# Antibody substitutions against a glutaredoxin family protein

The target was a glutaredoxin family protein from *Bradyrhizobium*.

Target sequence: MYASTSSRSGYRPHVGEIVVYGSRWCGITMMVRRHLDRAGVPYRFVDWDTYPQVRDQLEWLAGGRIGSPTVTVGGQVLVQPSLRELDWALTRAGYR

Starting antibody Fv, numbered sequentially along each chain: VH: QVQLVQSGAEVKKPGASVKVSCKASGYTFLNHLMHWVRQAPGQGLEWMGRISPDLNIIKYAPRLQDRVTMTRDTSTSTVYMELSSLRSEDTAVYYCARAGAGDGWAPDVWGQGTTVTVSS VL: DVVMTQSPLSLPVTLGQPASISCKSSQSLLDSKGNNSLNWFQQRPGQSPRRLIYKASNRASGVPDRFSGSGSGTDFTLKISRVEAEDVGVYYCMQDSRKGSTFGQGTRLEIK

Computed backbone of the complex, before any changes:
């Protein structure tokens, strides 16, 4: 099922995949995942202890910060977002 | 070793679009960001944007963000830059350039360039 | 946006003499780890640019040691200790940040 994207005459925001990066053991990560589950927002979880190379790119993109969870939403990198920060990012990216 | 091979020269009319490809080899494609930079005849370098092929996260230069789209195909280690609504001032050589991992995220290896000519 | 300003824009130099190119940024390029996100590139006539210096002062692989970079924060300098004929071309500084990158205007080095 495809939504219209920046195909011809104009750019429309791409509603991209939401990815939660981090450690499965982190309480903040569990809180963020529970929040997304409750909101019915689809996302993918990446255990970065298994994929450490992605951490370097995320850290740089986030301005030198790193921490579990780091959430990517519509091209934004959110390091350990509050639920309010996460909801704002979802709204701006068109998920809500 | 490390090579970035770009698609061939293009001649376009105003209002059209162009899509330039950049095929990477000799390194781990997903470990490096990719920049696009252009240079109009007799002019300096203009940064157009960059893409993380691994994360599919893109930053566009503000001047171009409404007309430029960057994509990648991880199965072919190829990055694409598409510029729409072409104008004569878009006549330039377009370069892709790999960013190093760990020694800064600025370009370290450049492609050969793709000449795009926009003529009425 | 971070503005990068080079001077001079045209630099005629006698073979064997030193050359110096200034680059100033509108914002500090010093990051929290003590690195300056400032790079220098050389573009010889008819060629793609090549990297000379990264992180303000580190020489890229294969770059002769007559090239050196210095500076911190907002003021940066590229020096060529003894200009050779092969050094003819345009030199660019560039800042790289997560918010985007910008080039200086370029400095054309010519042998007089």
């Amino acid at each position: 099922m495809y939504a219209s994207t920046s195909s011809r005459s104009g750019y429309r925001p791409h509603v991209g995949e939401i990815v939660v990066y981090g450690s499965r053991w982190c309480g903040i990560t569990m809180m963020v995942r529970r929040h997304l589950d409750r909101a019915g927002v689809p996302y993918r979880f990446v255990d970065w202890d298994t994929y450490p190379q992605v951490r370097d790119q995320l850290e740089w993109l986030a301005g030198g910060r790193i921490g579990s969870p780091t959430v990517t939403v519509g091209g934004q990198v959110l390091v350990q977002p509050s639920l309010r920060e996460l909801d704002w990012a979802l709204t701006r990216a068109g998920y809500r | 070793q490390v090579q970035l091979v770009q698609s061939g020269a293009e001649v376009k009319k105003p209002g059209a679009s162009v899509k330039v490809s950049c095929k990477a080899s000799g390194y781990t494609f997903l470990n490096h960001l990719m920049h696009w930079v252009r240079q109009a005849p007799g002019q300096g370098l203009e940064w157009m944007g960059r893409i993380s092929p691994d994360l599919n996260i893109i930053k566009y230069a503000p001047r171009l963000q409404d007309r430029v789209t960057m994509t990648r195909d991880t199965s072919t280690s190829t990055v694409y830059m598409e510029l729409s609504s072409l104008r004569s001032e878009d006549t330039a050589v377009y370069y892709c350039a790999r960013a190093g991992a760990g020694d800064g995220w600025a370009p370290d290896v450049w492609g050969q360039g793709t000449t795009v000519t926009v003529s009425s | 946006d971070v503005v990068m300003t080079q001077s001079p824009l045209s630099l005629p130099v006698t073979l064997g003499q030193p050359a110096s190119i200034s680059c100033k940024s509108s914002q500090s390029l010093l990051d929290s780890k003590g690195n300056n996100s400032l790079n220098w590139f050389q573009q010889r006539p008819g060629q793609s640019p090549r990297r000379l210096i990264y992180k303000a002062s580190n020489r890229a692989s294969g770059v002769p040691d007559r090239f050196s970079g210095s500076g911190s924060g907002t003021d940066f300098t590229l020096k060529i200790s003894r200009v050779e004929a092969e050094d003819v071309g345009v030199y660019y500084c560039m800042q790289d940040s997560r918010k985007g990158s910008t080039f200086g205007q370029g400095t054309r080095l010519e042998i007089k």

All structures and changes in binding described here were predicted, not measured.

## VL Lys33Pro and Ser97Phe

Changing VL lysine 33 to proline and VL serine 97 to phenylalanine would, the prediction said, bring a loss of binding relative to the start. VL Lys33 had formed a salt bridge with target Glu59, while VL Ser97 only grazed target Trp60. The candidate could not be placed reliably, but proline has no charge to sustain that bridge, which may have contributed. The starting design stayed.

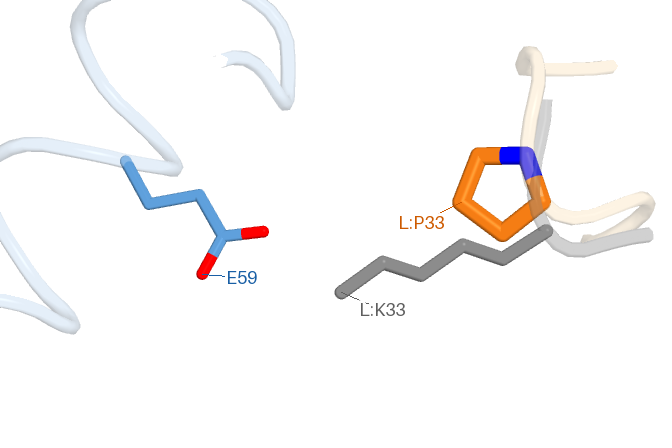
VL Lys33Pro laid onto the earlier pose near target Glu59, with the old side chain gray, the new one orange and the target blue. Only one of the repeated predictions is pictured each time, with dashes for its possible hydrogen bonds; the discussion ignores those that don't recur across predictions.

## VH Trp105Phe and VL Arg98Pro

According to the prediction, the candidate changing VH tryptophan 105 to phenylalanine and VL arginine 98 to proline bound far better than the start. The smaller VH ring still lay against target Gln57 and Trp60 but left Asp56. VL Pro98 kept the arginine's contacts with target Trp60 and Leu61, though not Gly63.

A compact, uncharged proline may have suited that hydrophobic stretch of helix, but with paired substitutions and a shifted pose, the credit could not be assigned. Both were carried forward.

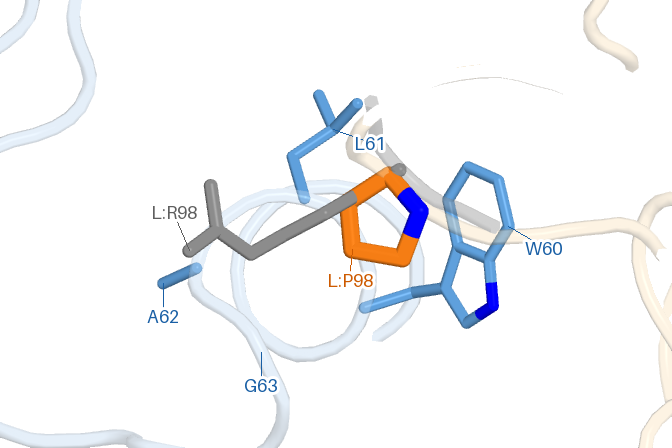
VL Arg98Pro beside target Trp60, Leu61, Ala62 and Gly63.

## VH Leu30Thr and Phe105Tyr

VH leucine 30 to threonine, with VH phenylalanine 105 to tyrosine, left predicted binding about level with the best design so far. VH Thr30 kept the backbone hydrogen bond to target Gln57 and added a hydrogen bond to Arg12. VH Asp54 traded target Tyr51 for a salt bridge with Arg12, while VH Tyr105 held target Trp60 but lost Gln57. Gains and losses may have cancelled, and neither substitution was kept.

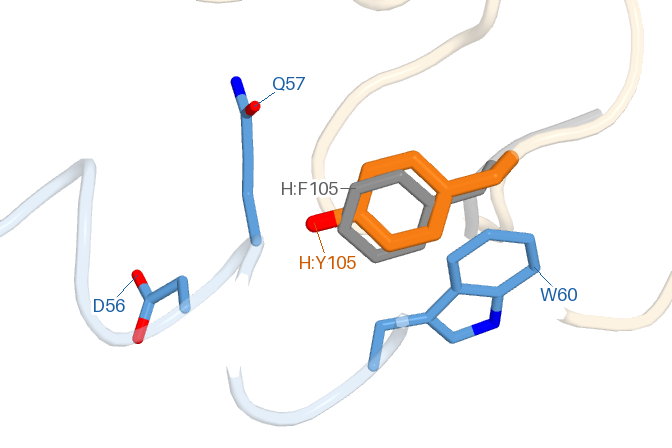
VH Phe105Tyr beside target Asp56, Gln57 and Trp60.

## VH Asn56Phe and VL Asp96Phe

Switching VH asparagine 56 to phenylalanine and VL aspartate 96 to phenylalanine was a loss for predicted binding. VH Asn56 had lacked a steady partner, whereas its replacement reached target His14 and Val15. VL Phe96 rested on target Trp60, which the aspartate had only brushed. However, VH Asp54 lost its hydrogen bond and packing with target Tyr51, and the added aromatic contacts apparently did not repay their cost.

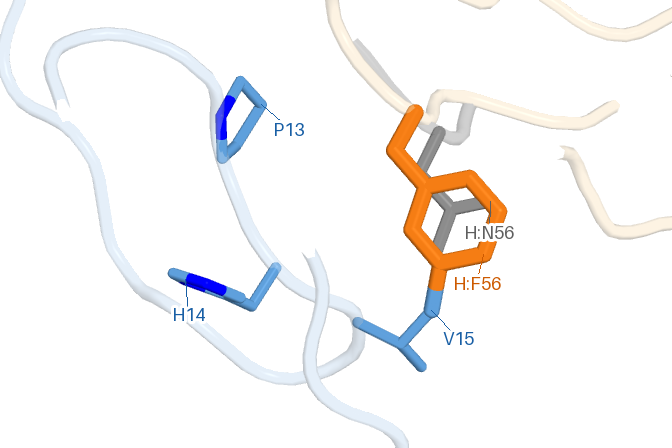
VH Asn56Phe near target Pro13, His14 and Val15.

## VH Leu30Val and Ser52Tyr

After changing VH leucine 30 to valine and VH serine 52 to tyrosine, the modelled grip was far looser than that of the best design so far. Both original residues had hydrogen-bonded to target Gln57, VH Leu30 through its backbone. No dependable pose emerged. Since valine retains the backbone groups, crowding by the bulky tyrosine seemed the likelier cause, though it was not tested alone.

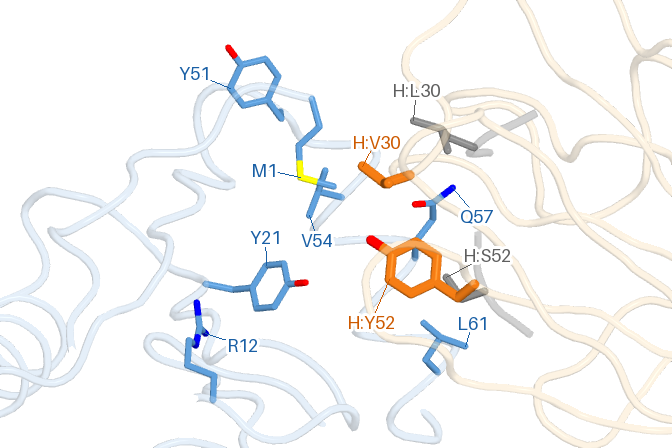
VH Ser52Tyr and Leu30Val with target residues including Tyr51, Val54 and Gln57.

## VH Leu55Tyr and Ile57Met

Carrying VH leucine 55 to tyrosine and VH isoleucine 57 to methionine, the computed complex appeared far less stable than the best design so far. VH Leu55 had nestled among target Tyr21, Val54, Gln57 and Leu58. The tyrosine left Val54, reached Leu61 and Thr72, and hydrogen-bonded to Gln57. VH position 57 moved from target Leu61 and Thr72 to Val77.

The binder shifted, losing the hydrogen bonds from VH Leu30 and VH Ser52 to target Gln57 and from VH Asp54 to target Tyr51. New polar contacts at VH Asp54 apparently could not compensate.

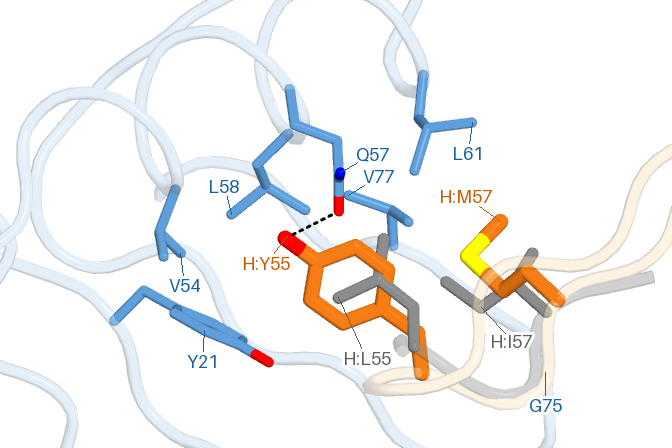
VH Leu55Tyr and Ile57Met with target residues including Tyr21, Leu58, Leu61 and Val77.

## VH Phe105Tyr and VL Ser97Tyr

Had the binder taken on VH phenylalanine 105 to tyrosine and VL serine 97 to tyrosine, the expected result would have been weaker binding. VH Tyr105 again kept target Trp60 and lost Gln57, while VL Tyr97 merely skimmed target Trp60, like the serine. VH Asp54 lost target Tyr51, this time without a replacement salt bridge, which may explain the decline.

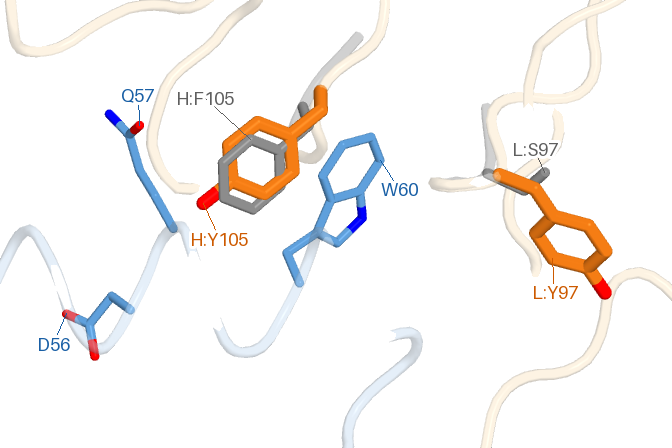
VH Phe105Tyr and VL Ser97Tyr around target Asp56, Gln57 and Trp60.

## VL Asp96Asn

The candidate changing VL aspartate 96 to asparagine was predicted to bind better than the best design so far. Both side chains made only glancing contact with target Trp60, but VH Phe105 now also reached target Asp56. Asparagine keeps roughly the same shape without the negative charge, which may have been more comfortable near a helix bearing acidic residues. The substitution was carried forward.

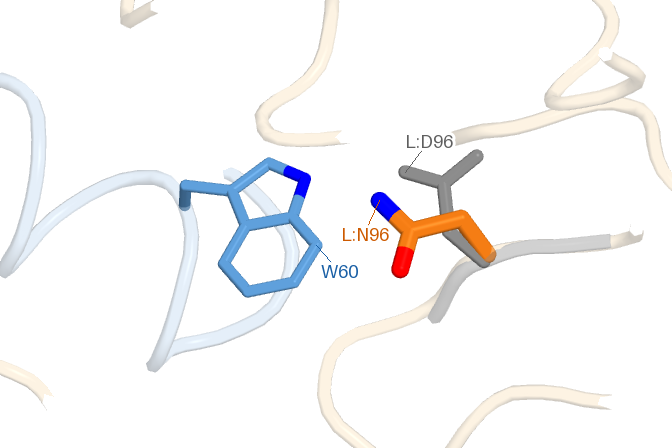
VL Asp96Asn near target Trp60, with the old binder laid onto the new pose.

## VH Leu55Tyr and VL Pro98Phe

VH leucine 55 to tyrosine, with VL proline 98 to phenylalanine, greatly weakened predicted binding. VH Tyr55 retained target Tyr21 but lost Leu58, and VL Phe98 lay on target Leu61 and Gly63 instead of Trp60 and Leu61. The pose moved, breaking the hydrogen bonds of VH Leu30 and VH Asp54. Both candidates with VH Tyr55 had now shifted, suggesting that the ring fitted the leucine's site poorly.

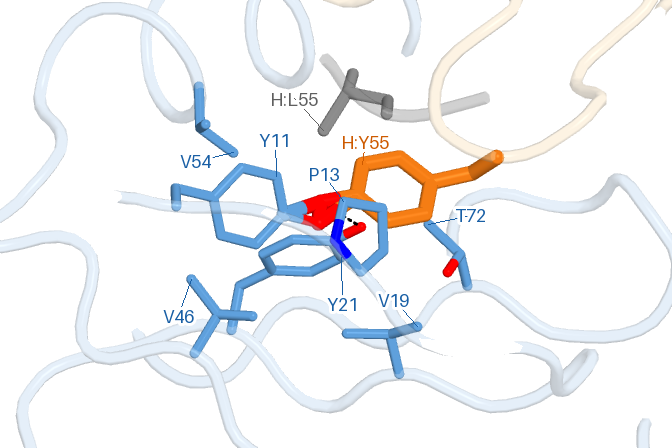
VH Leu55Tyr among target residues including Val19, Tyr21 and Val54.

## VH Asp54Asn and Phe105Leu

Changing VH aspartate 54 to asparagine and VH phenylalanine 105 to leucine was a setback for computed binding. VH Asn54 gave up the hydrogen bond to target Tyr51 and only brushed Gln53, Val54 and Gln57. VH Leu105 kept target Trp60 but lost Asp56 and Gln57 as the pose shifted. A flat ring may have covered this helix face better than a branched side chain.

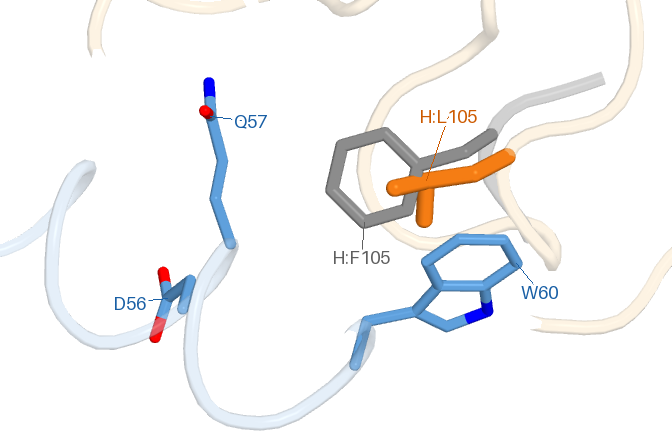
VH Phe105Leu beside target Asp56, Gln57 and Trp60.

## VH Ile57Gln and Phe105Trp

With VH isoleucine 57 to glutamine and VH phenylalanine 105 to tryptophan, the predicted grip was about as tight as before. VH Gln57 preserved the packing against target Leu61 and Thr72 and added a hydrogen bond to the Gly74 backbone. VH Trp105 touched the same residues as the phenylalanine, while VH Asn31 and VH Leu33 lost some packing.

Neither substitution was kept. The tolerance for tryptophan hinted that VL Pro98 had mattered more in the earlier large gain.

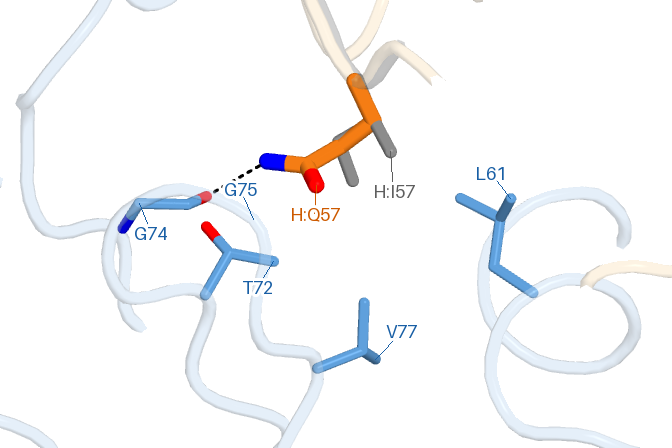
VH Ile57Gln near target Leu61, Thr72 and Gly74, with the old binder laid onto the new pose.

## VH Asn31Leu and VL Pro98Ile

Bearing VH asparagine 31 to leucine and VL proline 98 to isoleucine, the modelled complex looked much less stable than the best design so far. VH Leu31 kept target Gln53, adding contact with Tyr51 and a backbone hydrogen bond to Gln57. VL Ile98 met target Trp60 and Leu61, as proline had. Yet the binder moved, VH Leu30 lost its bond to target Gln57, and VH Asp54 left target Tyr51 for Tyr21 and Arg44. That rearrangement may have outweighed the additions.

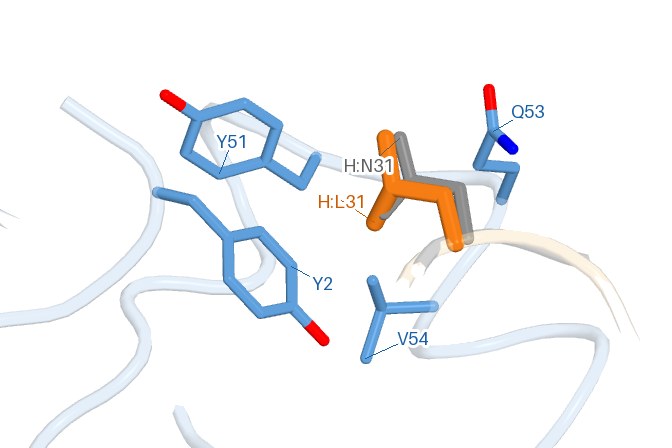
VH Asn31Leu near target Tyr2, Tyr51, Gln53 and Val54, with the old binder laid onto the new pose.

## VL Ser32His and Pro98Ile

Adopting VL serine 32 to histidine and VL proline 98 to isoleucine would have meant a predicted loss of binding. VL Ser32 had hydrogen-bonded to the backbone of target Gly63, whereas histidine simply leaned on Gly63 and Gly64. VL Ile98 again kept the proline's partners. The missing hydrogen bond, the loss of proline's rigidity, or both could have been responsible.

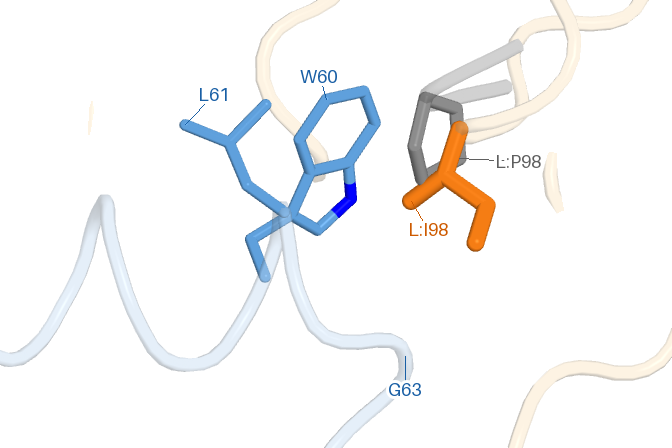
VL Pro98Ile beside target Trp60, Leu61 and Gly63.

## VH Leu33Phe

By the prediction, the candidate changing VH leucine 33 to phenylalanine bound about as well as the best design so far. The ring kept target Gln57 and Trp60 and extended to Leu61, but the pose shifted and VH Phe105 lost target Asp56. It looked like an even trade, and the candidate was set aside.

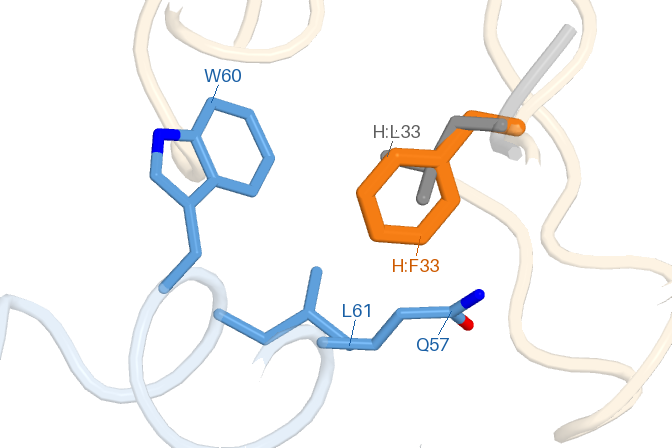
VH Leu33Phe beside target Gln57, Trp60 and Leu61.

## VH Leu33Phe and Asp54Leu

VH leucine 33 to phenylalanine, now with VH aspartate 54 to leucine, strengthened predicted binding. VH Phe33 made the same contacts as in the previous candidate. VH Leu54 exchanged the aspartate's hold on target Tyr51 for packing along Gln53, Val54 and Gln57.

Since the phenylalanine alone had been neutral, the gain pointed to the leucine, at least in this pairing. Covering the helix with a nonpolar side chain may have been worth more than the old hydrogen bond. Both substitutions were carried forward.

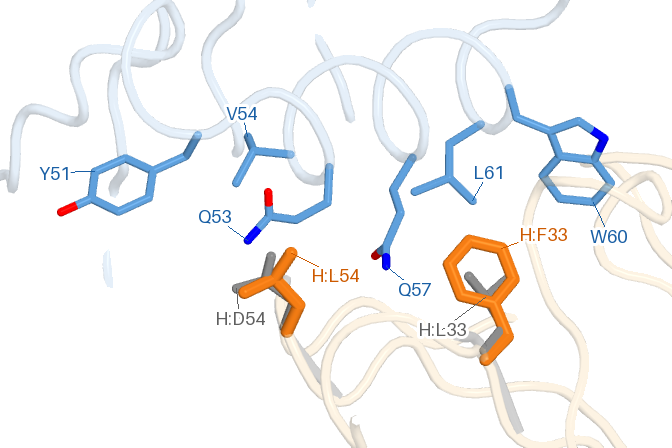
VH Asp54Leu and Leu33Phe with target Tyr51, Gln53, Val54, Gln57, Trp60 and Leu61.

## VH Ile57Leu and VL Asn96Thr

Changing VH isoleucine 57 to leucine and VL asparagine 96 to threonine was roughly neutral for predicted binding. VH Leu57 kept target Thr72 and Gly75 but lost Leu61. Target Trp60 lost both its contact with VL position 96 and a hydrogen bond from the VH Gly104 backbone. The contacts did not explain why these losses cost so little. Neither substitution was kept.

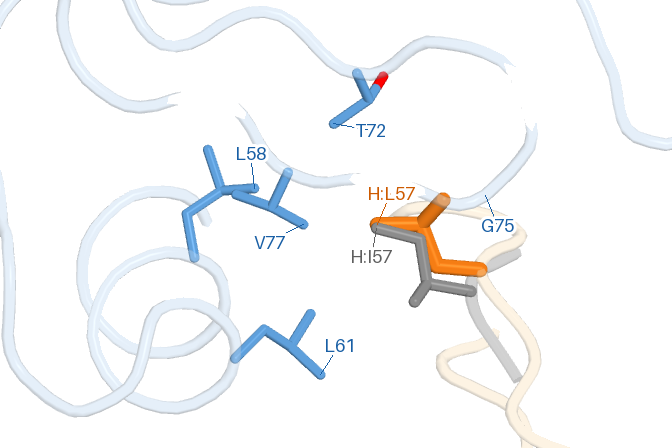
VH Ile57Leu among target Leu58, Leu61, Thr72, Gly75 and Val77.

## The final design

The best design overall combined VH Leu33Phe, Asp54Leu and Trp105Phe with VL Asp96Asn and Arg98Pro. It was predicted to bind far better than the start, with a confidently modelled interface.

Final sequence: VH: QVQLVQSGAEVKKPGASVKVSCKASGYTFLNHFMHWVRQAPGQGLEWMGRISPLLNIIKYAPRLQDRVTMTRDTSTSTVYMELSSLRSEDTAVYYCARAGAGDGFAPDVWGQGTTVTVSS VL: DVVMTQSPLSLPVTLGQPASISCKSSQSLLDSKGNNSLNWFQQRPGQSPRRLIYKASNRASGVPDRFSGSGSGTDFTLKISRVEAEDVGVYYCMQNSPKGSTFGQGTRLEIK

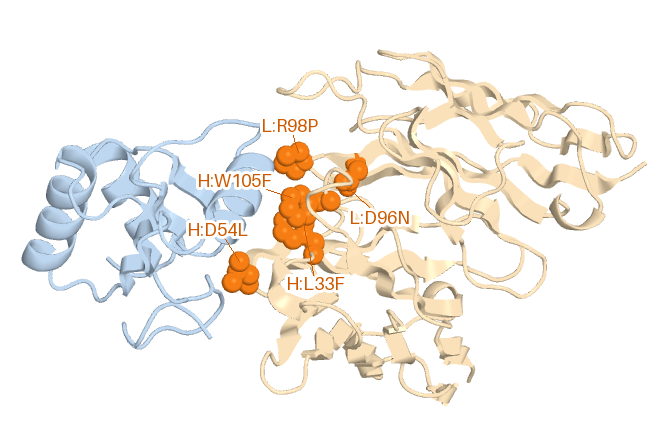
The whole final complex, with the target pale blue, the binder pale orange and side chains that differ from the start as orange spheres.

## What this target wanted from a binder

The predictions favored nonpolar cover for the target helix around Gln57, Trp60 and Leu61. That meant an aromatic ring at VH 105, proline at VL 98 and leucine at VH 54 alongside phenylalanine at VH 33. Leucine suited VH 55, while VH 57 tolerated isoleucine, leucine or glutamine. A small, uncharged polar residue suited VL 96.

The favored pose also kept hydrogen bonds to target Gln57 from VH Ser52 and the VH Leu30 backbone, VH Arg50 against target Trp60, and the salt bridge from VL Lys33 to target Glu59.

The predictions argued most strongly against candidates with tyrosine at VH 52 or VH 55, and consistently against phenylalanine or isoleucine at VL 98, though each came with a second substitution. Extra contacts did not pay when the existing hydrogen bonds to target Gln57 were disrupted.